# Mutating an antibody Fv against a phage tail fiber protein

The target is a phage tail fiber protein from Nocardiopsaceae, possibly just one domain of it.

Target sequence: MALAADFRNRLLDGGGVGEAVTASLHTSTAEPTAGSDEVTGGSYARQAITWAAASSGSVSVAQEIAFNVPAGTTVRWVGLWDASSTWLGALKTSTDEVFESAGVARVDPATINLTNQP

Starting heavy (HC) and light (LC) chains, each numbered sequentially: VH: EVQLVQSGAEVKKPGESLKISCKGSGYTFTKGWIGWVRQMPGKGLEWMGVIKPGKSDTRYSPSFQGQVTISADKSISTAYLQWSSLKASDTAMYYCARDMDDLEVVLFPLEYGVWGKGTTVTVSS VL: QSVLTQPPSASGTPGQRVTISCSGSSSNYERTEVYWYQQLPGTAPKLFIYRNNRRPSGVPDRFSGSKSGTSASLAISGLRSEDEADYYCAARDSKLKAGVFGTGTKVTVL

Folding the sequences together gives this model.
Amino acid sequence: MALAADFRNRLLDGGGVGEAVTASLHTSTAEPTAGSDEVTGGSYARQAITWAAASSGSVSVAQEIAFNVPAGTTVRWVGLWDASSTWLGALKTSTDEVFESAGVARVDPATINLTNQP
Amino acid sequence: EVQLVQSGAEVKKPGESLKISCKGSGYTFTKGWIGWVRQMPGKGLEWMGVIKPGKSDTRYSPSFQGQVTISADKSISTAYLQWSSLKASDTAMYYCARDMDDLEVVLFPLEYGVWGKGTTVTVSS
Amino acid sequence: QSVLTQPPSASGTPGQRVTISCSGSSSNYERTEVYWYQQLPGTAPKLFIYRNNRRPSGVPDRFSGSKSGTSASLAISGLRSEDEADYYCAARDSKLKAGVFGTGTKVTVL
Repeated sequence: MALAADFRNRLLDGGGVGEAVTASLHTSTAEPTAGSDEVTGGSYARQAITWAAASSGSVSVAQEIAFNVPAGTTVRWVGLWDASSTWLGALKTSTDEVFESAGVARVDPATINLTNQP
Repeated sequence: EVQLVQSGAEVKKPGESLKISCKGSGYTFTKGWIGWVRQMPGKGLEWMGVIKPGKSDTRYSPSFQGQVTISADKSISTAYLQWSSLKASDTAMYYCARDMDDLEVVLFPLEYGVWGKGTTVTVSS
Repeated sequence: QSVLTQPPSASGTPGQRVTISCSGSSSNYERTEVYWYQQLPGTAPKLFIYRNNRRPSGVPDRFSGSKSGTSASLAISGLRSEDEADYYCAARDSKLKAGVFGTGTKVTVL
């Protein structure tokens, strides 16, 4: 998990739910910084995030996030942004997602779970 | 074609009120933000503030808070910039611009892909 | 006081590469995106770079943007006489809750 340290801490404290309002996709092999190496082209666009209510010390997105992705793209990270478009950090995908043809990248709600476990 | 048409040049005296306009066409006026930018003669660009007409959501740079009023009339697809009492230092070019990022959750837009031609305001005694 | 500082001028001869810096005075600019505007004399500004390094349709690919930390750069390769203009960076200032334009750079083609 490659979230910015201050954002991760706010989520763990229970005060950061809803702070990340948009998501983006990134192609770099290294962790993107300040939004670097974002997917471009085709009908790709950043997507809004809807958070589910917190439950049992964790929070998750309420709905799958779907992105149109142009051909020739390899998705490696999901970027998170606040309402002022400030970069909050990125989550590494479990595997590189290769789009030889244009397609839809889907971010499962379960992949953005954070828990405040002892 | 997305267009912003601004009202014509104004010559005013100090203490007078003024309301200048920016009419949008070629898109859904209530979606997205309209920003206002000042440029004093021979000077750079200054971000004044923005309005999201569908929500009447207005945000100001601290330098302009309380100095001007930004408003909109969505029934005629028009945004406004207004002074209750003009000063000579208000002499400038004023641009309106449309943010091209269609995500409504972003609050401080800077992706101004469409600009009006500007309204010259001259305030002199 | 949050400022995006640019050199007041830059120059080159046709065909040269010119770079323009944009430096934020506060660490809060580290994670914000930078935009660049060209303003030809007597005209409205035009968006040339958005989100650090993307070009809108119609902007020549000899214009490029980059960002590292609180610093951003606009590069013009293959400088042409029509590139003579004022150039402004812009970024959001999350503490002011406002947009901010840079101080501006006049590019002269010699």

All structures and changes in binding here are computed, and none has been measured.

## 1. LC E33Q

With LC E33Q, predicted affinity falls sharply, and the model cannot place the antibody reliably. LC E33, in CDR-L1, forms a salt bridge with target R46 and rests against target W81, despite the like charge of target E38 nearby. Glutamine has nearly the same shape but is neutral, so the charge probably matters.

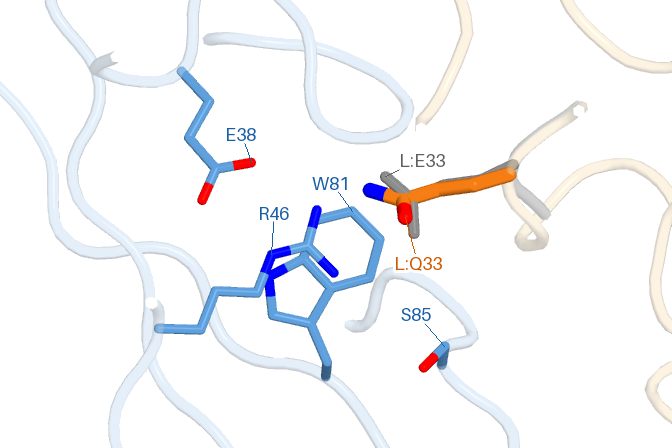
LC E33Q overlaid on the earlier pose, with the old side chain gray, the new one orange, and target E38, R46, W81 and S85 blue. Only one of the repeated predictions is pictured each time, with dashes for its possible hydrogen bonds; only those that persist from model to model count as bonds in the text.

## 2. LC R92V

LC R92V raises predicted affinity and becomes the working design. The CDR-L3 arginine lies against target S84 and S85, while valine touches only S84. That doesn't explain a gain, though a long, charged side chain with no salt bridge to the target may be costly to bury.

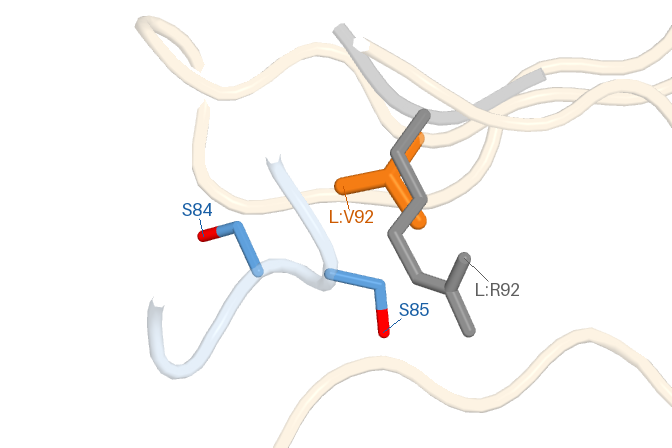
LC R92V beside target S84 and S85.

## 3. HC E104D+V105G+F108V

HC E104D+V105G+F108V leaves predicted affinity about level, so it isn't kept. In CDR-H3, glycine gives up HC V105's packing against target V21, HC D104 only grazes the surface, and HC V108 meets target S84 as phenylalanine did. LC T32 gains contact with target T86, so gains and losses may cancel.

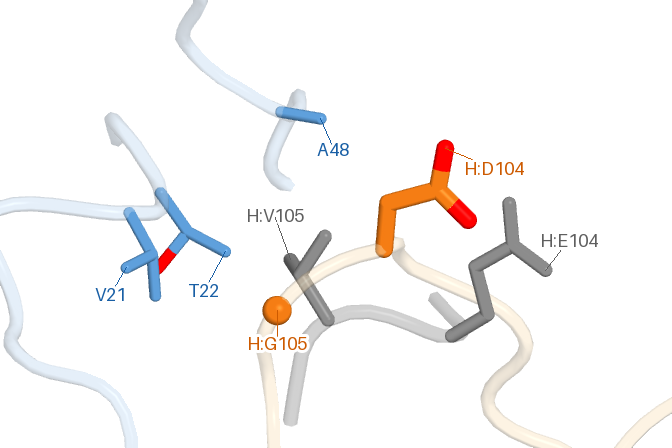
HC V105G and E104D near target V21, T22 and A48.

## 4. LC R31V

After LC R31V, the antibody is much less likely to bind, by the model, and has no dependable pose. LC R31, in CDR-L1, lies against target W87, and their backbones hydrogen bond. A short, branched valine may support that arrangement poorly.

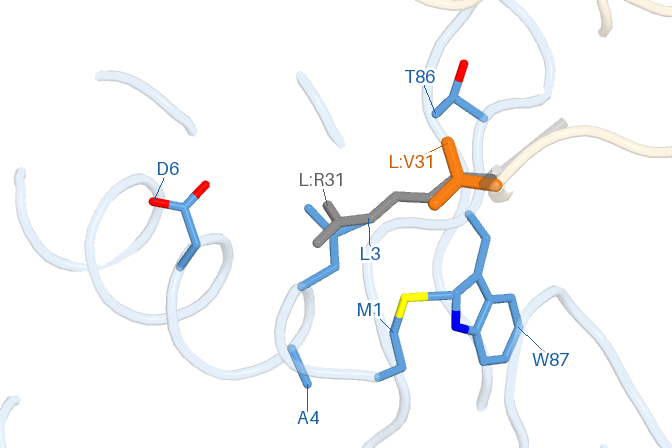
LC R31V with target M1, L3, A4, D6, T86 and W87.

## 5. HC L107I + LC R31N+R51V

Predicted affinity drops steeply with HC L107I + LC R31N+R51V, and no convincing pose emerges. The original residues all touch the target: HC L107 hydrogen bonds to A83 through the backbone, LC R31 meets W87, and LC R51 lies against R46 despite their shared charge. Variant 4 makes losing LC R31 a suspect, but the effects can't be separated.

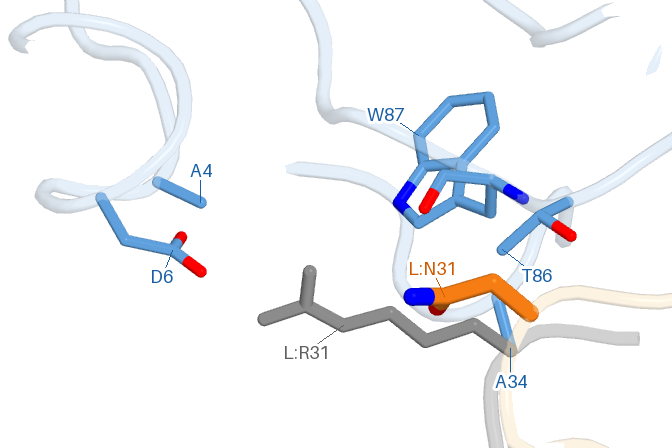
LC R31N overlaid on the earlier pose, with target A4, D6, A34, T86 and W87.

## 6. HC E104D+F108V+P109S

HC E104D+F108V+P109S improves predicted affinity, and all three mutations join the working design. HC V108 keeps the contact with target S84 and adds backbone hydrogen bonds to target A83 and S85. HC S109 skims target S85, while HC D104 has no stable contact. LC T32 and S94 now reach target T86, and LC K97 forms a salt bridge with target D82.

Unlike variant 3, this one keeps HC V105 and replaces the proline. Removing that rigid ring may let CDR-H3 settle against the target backbone, though no single mutation can take the credit.

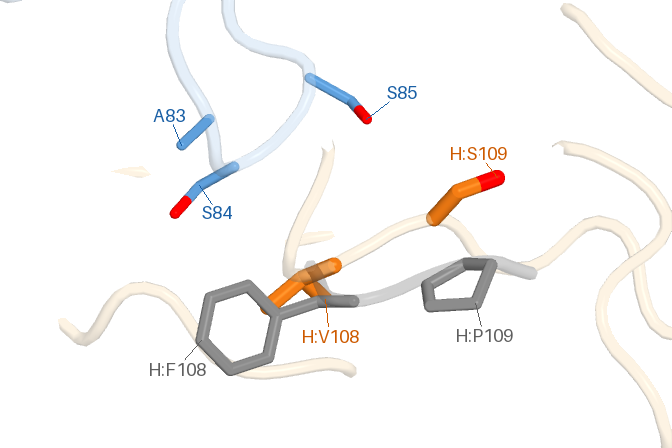
HC F108V and P109S beside target A83, S84 and S85.

## 7. HC L107E

HC L107E makes little difference to predicted affinity and is left out. Glutamate keeps leucine's packing and backbone hydrogen bond with target A83. Tolerating such a change in chemistry suggests this position works mainly through its backbone.

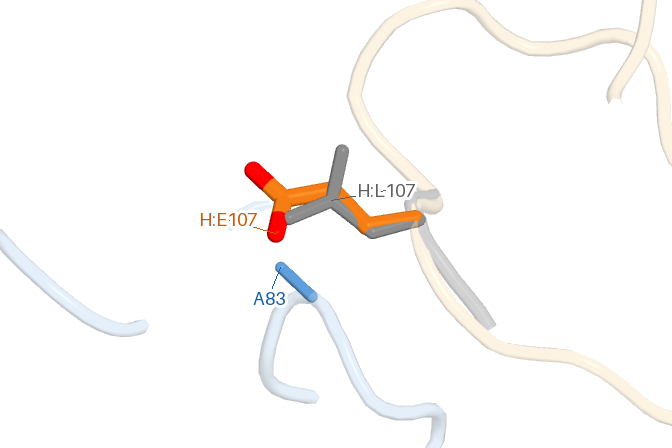
HC L107E next to target A83.

## 8. LC S94V

Predicted affinity falls with LC S94V. Both residues sit against target T86, so the contacts offer no explanation. This CDR-L3 position may prefer serine's small size or its hydroxyl.

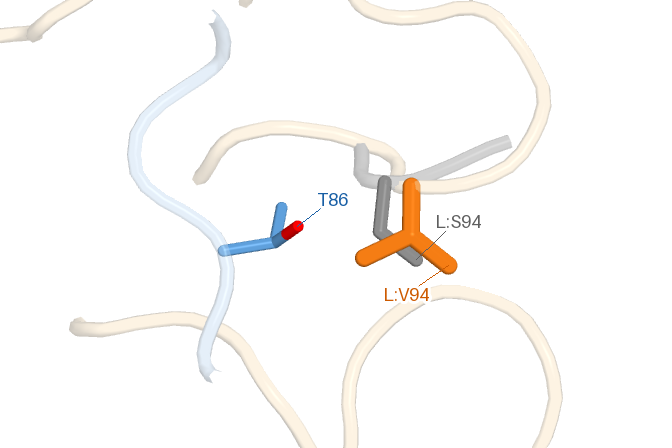
LC S94V next to target T86.

## 9. HC V106L+L107Q + LC N52R

By the model, HC V106L+L107Q + LC N52R is less likely to bind. HC L106 makes fuller contact with target A83, and HC Q107 keeps the backbone bond there. LC R52 hydrogen bonds to the backbone of target A34, and LC R54 to target T40. However, HC V108 loses its bond to target S85, HC L103 leaves target Q47, and LC V92 leaves target S84. The larger side chains may be shifting the existing fit.

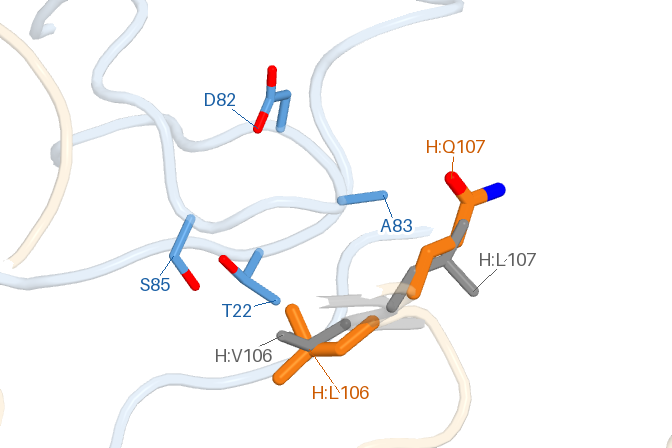
HC V106L and L107Q with target T22, D82, A83 and S85.

## 10. HC L103I+L107M + LC E30G

Predicted affinity holds roughly steady with HC L103I+L107M + LC E30G, and the working design stays. HC I103 adds target R46 and A48 to leucine's contacts with T22 and Q47. HC M107 preserves the bond to target A83, and LC position 30 only brushes target A34 either way. The broader contact brings no net benefit.

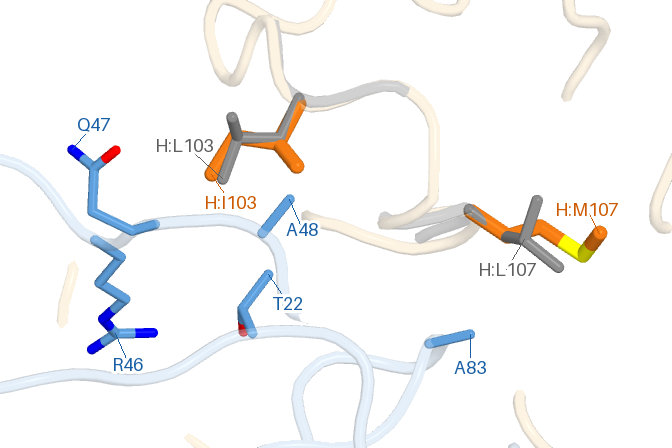
HC L103I and L107M with target T22, R46, Q47, A48 and A83.

## 11. HC L103F+L107I+S109P

HC L103F+L107I+S109P causes a large fall in predicted affinity. HC F103 spreads onto target R46 and A48, and HC I107 still bonds to target A83. But with proline restored, HC V108 loses its backbone bonds to target A83 and S85. That fits the idea from variant 6, although the other mutations could contribute.

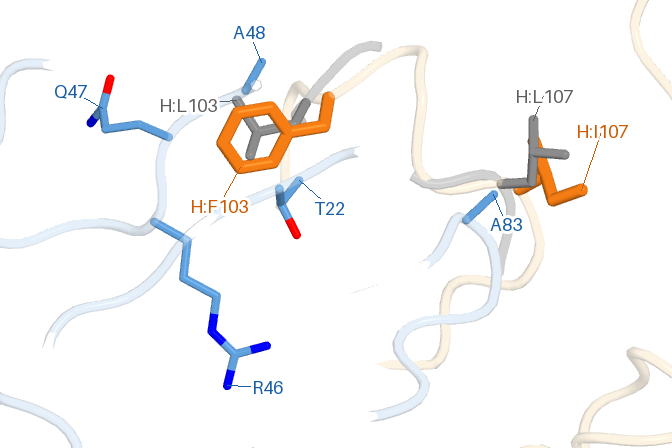
HC L103F and L107I with target T22, R46, Q47, A48 and A83.

## 12. HC V108I

With HC V108I, predicted affinity is essentially unchanged, and valine stays. Isoleucine keeps the backbone bonds to target A83 and S85, while both it and LC V92 lose packing against target S84. The bonds appear to matter more than that packing.

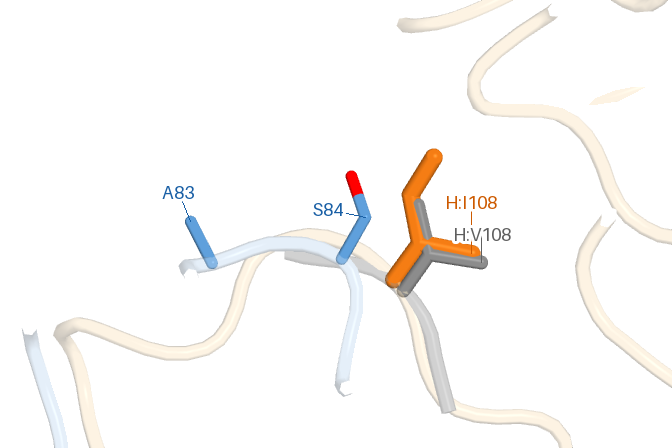
HC V108I beside target A83 and S84.

## 13. HC V105L

HC V105L lowers predicted affinity. Valine touches target V21 and A48, whereas leucine keeps only V21, and the salt bridge from LC K97 to target D82 disappears. This small hydrophobic patch seems to fit valine better than the longer leucine.

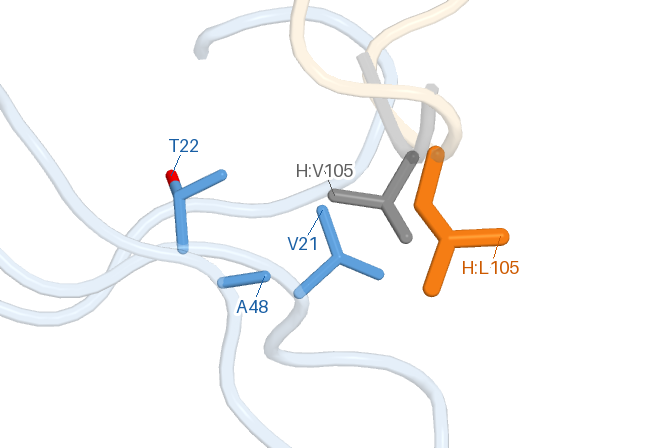
HC V105L with target V21, T22 and A48.

## 14. HC L103F + LC R31S+K97R

The model rates HC L103F + LC R31S+K97R far less likely to bind. HC F103 again reaches target R46 and A48. LC S31 retains the backbone bond and contact with target W87, while LC R97 stays on target S84 but lacks lysine's salt bridge to target D82. Both HC L103F and replacing LC R31 have featured in other large drops, so the cause is ambiguous.

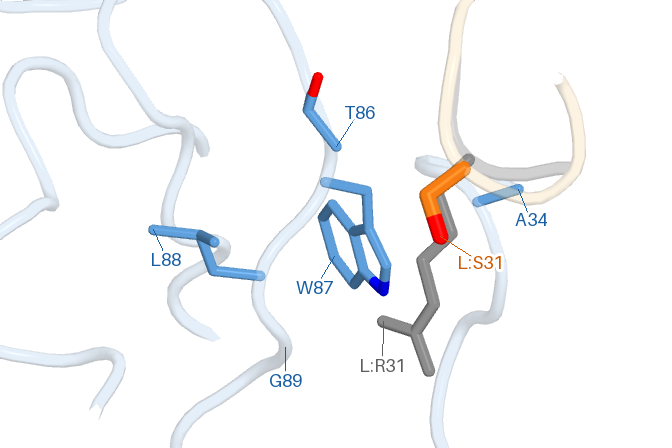
LC R31S with target A34, T86, W87, L88 and G89.

## 15. LC E33W

LC E33W sends predicted affinity down sharply. Tryptophan lies against target R46, W81 and S85 but cannot form glutamate's salt bridge. HC D101 pairs with target R46 instead, while LC R51 loses contact with it and HC V108 loses its bond to target S85. Together with variant 1, this suggests that neither matching shape nor extra bulk replaces the negative charge here.

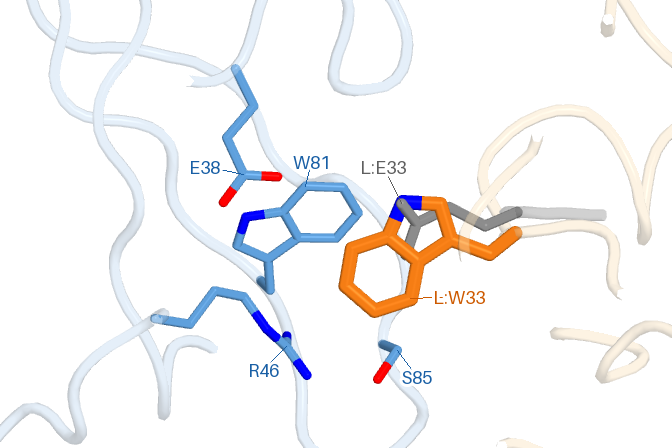
LC E33W among target E38, R46, W81 and S85.

## 16. HC W33A

Predicted affinity rises with HC W33A, which enters the working design. Neither residue at this CDR-H1 position has a stable target contact, and packing is lost between HC L107 and target A83 and between LC V92 and target S84. The contacts don't account for the gain. Perhaps removing the ring gives CDR-H3 room to settle.

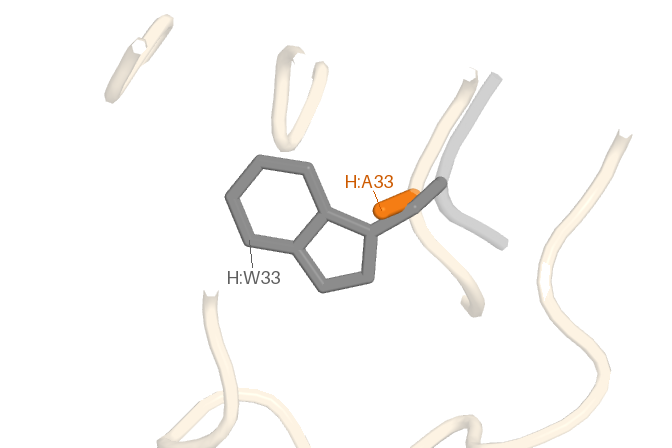
HC W33A, with no target residue close enough to show.

## 17. HC L103R+V106L + LC R54K

HC L103R+V106L + LC R54K brings a steep decline in predicted affinity. HC R103 hydrogen bonds to the backbone of target R46 but puts a positive charge beside it, and HC L106 presses against target A83. In CDR-L2, LC R54 had a salt bridge to target E38, a hydrogen bond to its backbone, and packing against target T40. Lysine merely grazes T40, perhaps because it lacks arginine's broad hydrogen-bonding head. That loss is a plausible cause, but it isn't tested alone.

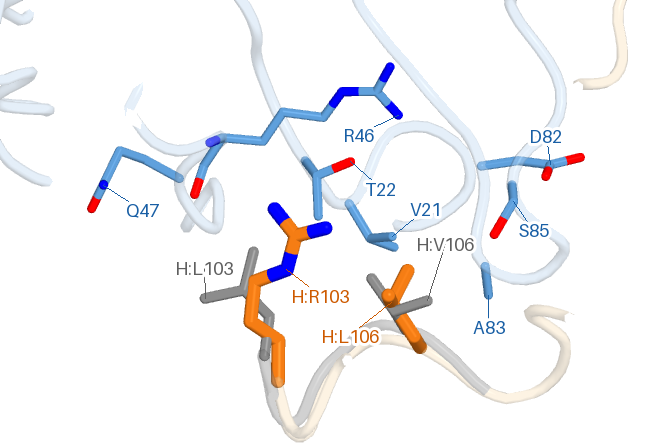
HC L103R and V106L with target V21, T22, R46, Q47, D82, A83 and S85.

## What the predictions favor

The best design carries HC W33A+E104D+F108V+P109S + LC R92V. Its predicted affinity is far above the starting design's, and its interface is modelled with confidence.

Final sequences: VH: EVQLVQSGAEVKKPGESLKISCKGSGYTFTKGAIGWVRQMPGKGLEWMGVIKPGKSDTRYSPSFQGQVTISADKSISTAYLQWSSLKASDTAMYYCARDMDDLDVVLVSLEYGVWGKGTTVTVSS VL: QSVLTQPPSASGTPGQRVTISCSGSSSNYERTEVYWYQQLPGTAPKLFIYRNNRRPSGVPDRFSGSKSGTSASLAISGLRSEDEADYYCAAVDSKLKAGVFGTGTKVTVL

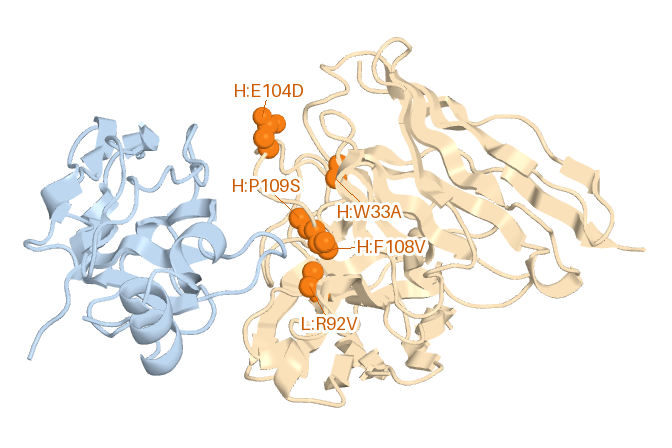
The final complex, with the target pale blue, the antibody pale orange and the mutated side chains as orange spheres.

On the light chain, the predictions favor a negative charge at LC E33 facing target R46, arginine at LC R31 against target W87, and a small serine at LC S94 by target T86. Valine beats arginine at LC 92. LC R54 opposite target E38 also looks worth keeping, on less direct evidence.

On the heavy chain, they favor a CDR-H3 backbone that hydrogen bonds to target A83 and S85. HC 107 tolerates leucine or glutamate, and HC 108 valine or isoleucine. Compact hydrophobic side chains suit HC 105 against target V21 and A48, and probably HC 103 by target R46 and Q47. Away from the target, alanine beats tryptophan at HC 33.

The predictions argue against neutralizing LC E33, replacing LC R31 or lengthening HC V105. Proline at HC 109 and phenylalanine or arginine at HC 103 are also suspect, though only from combined mutations. Extra contacts do not reliably improve predicted affinity, especially when existing salt bridges or backbone bonds are lost.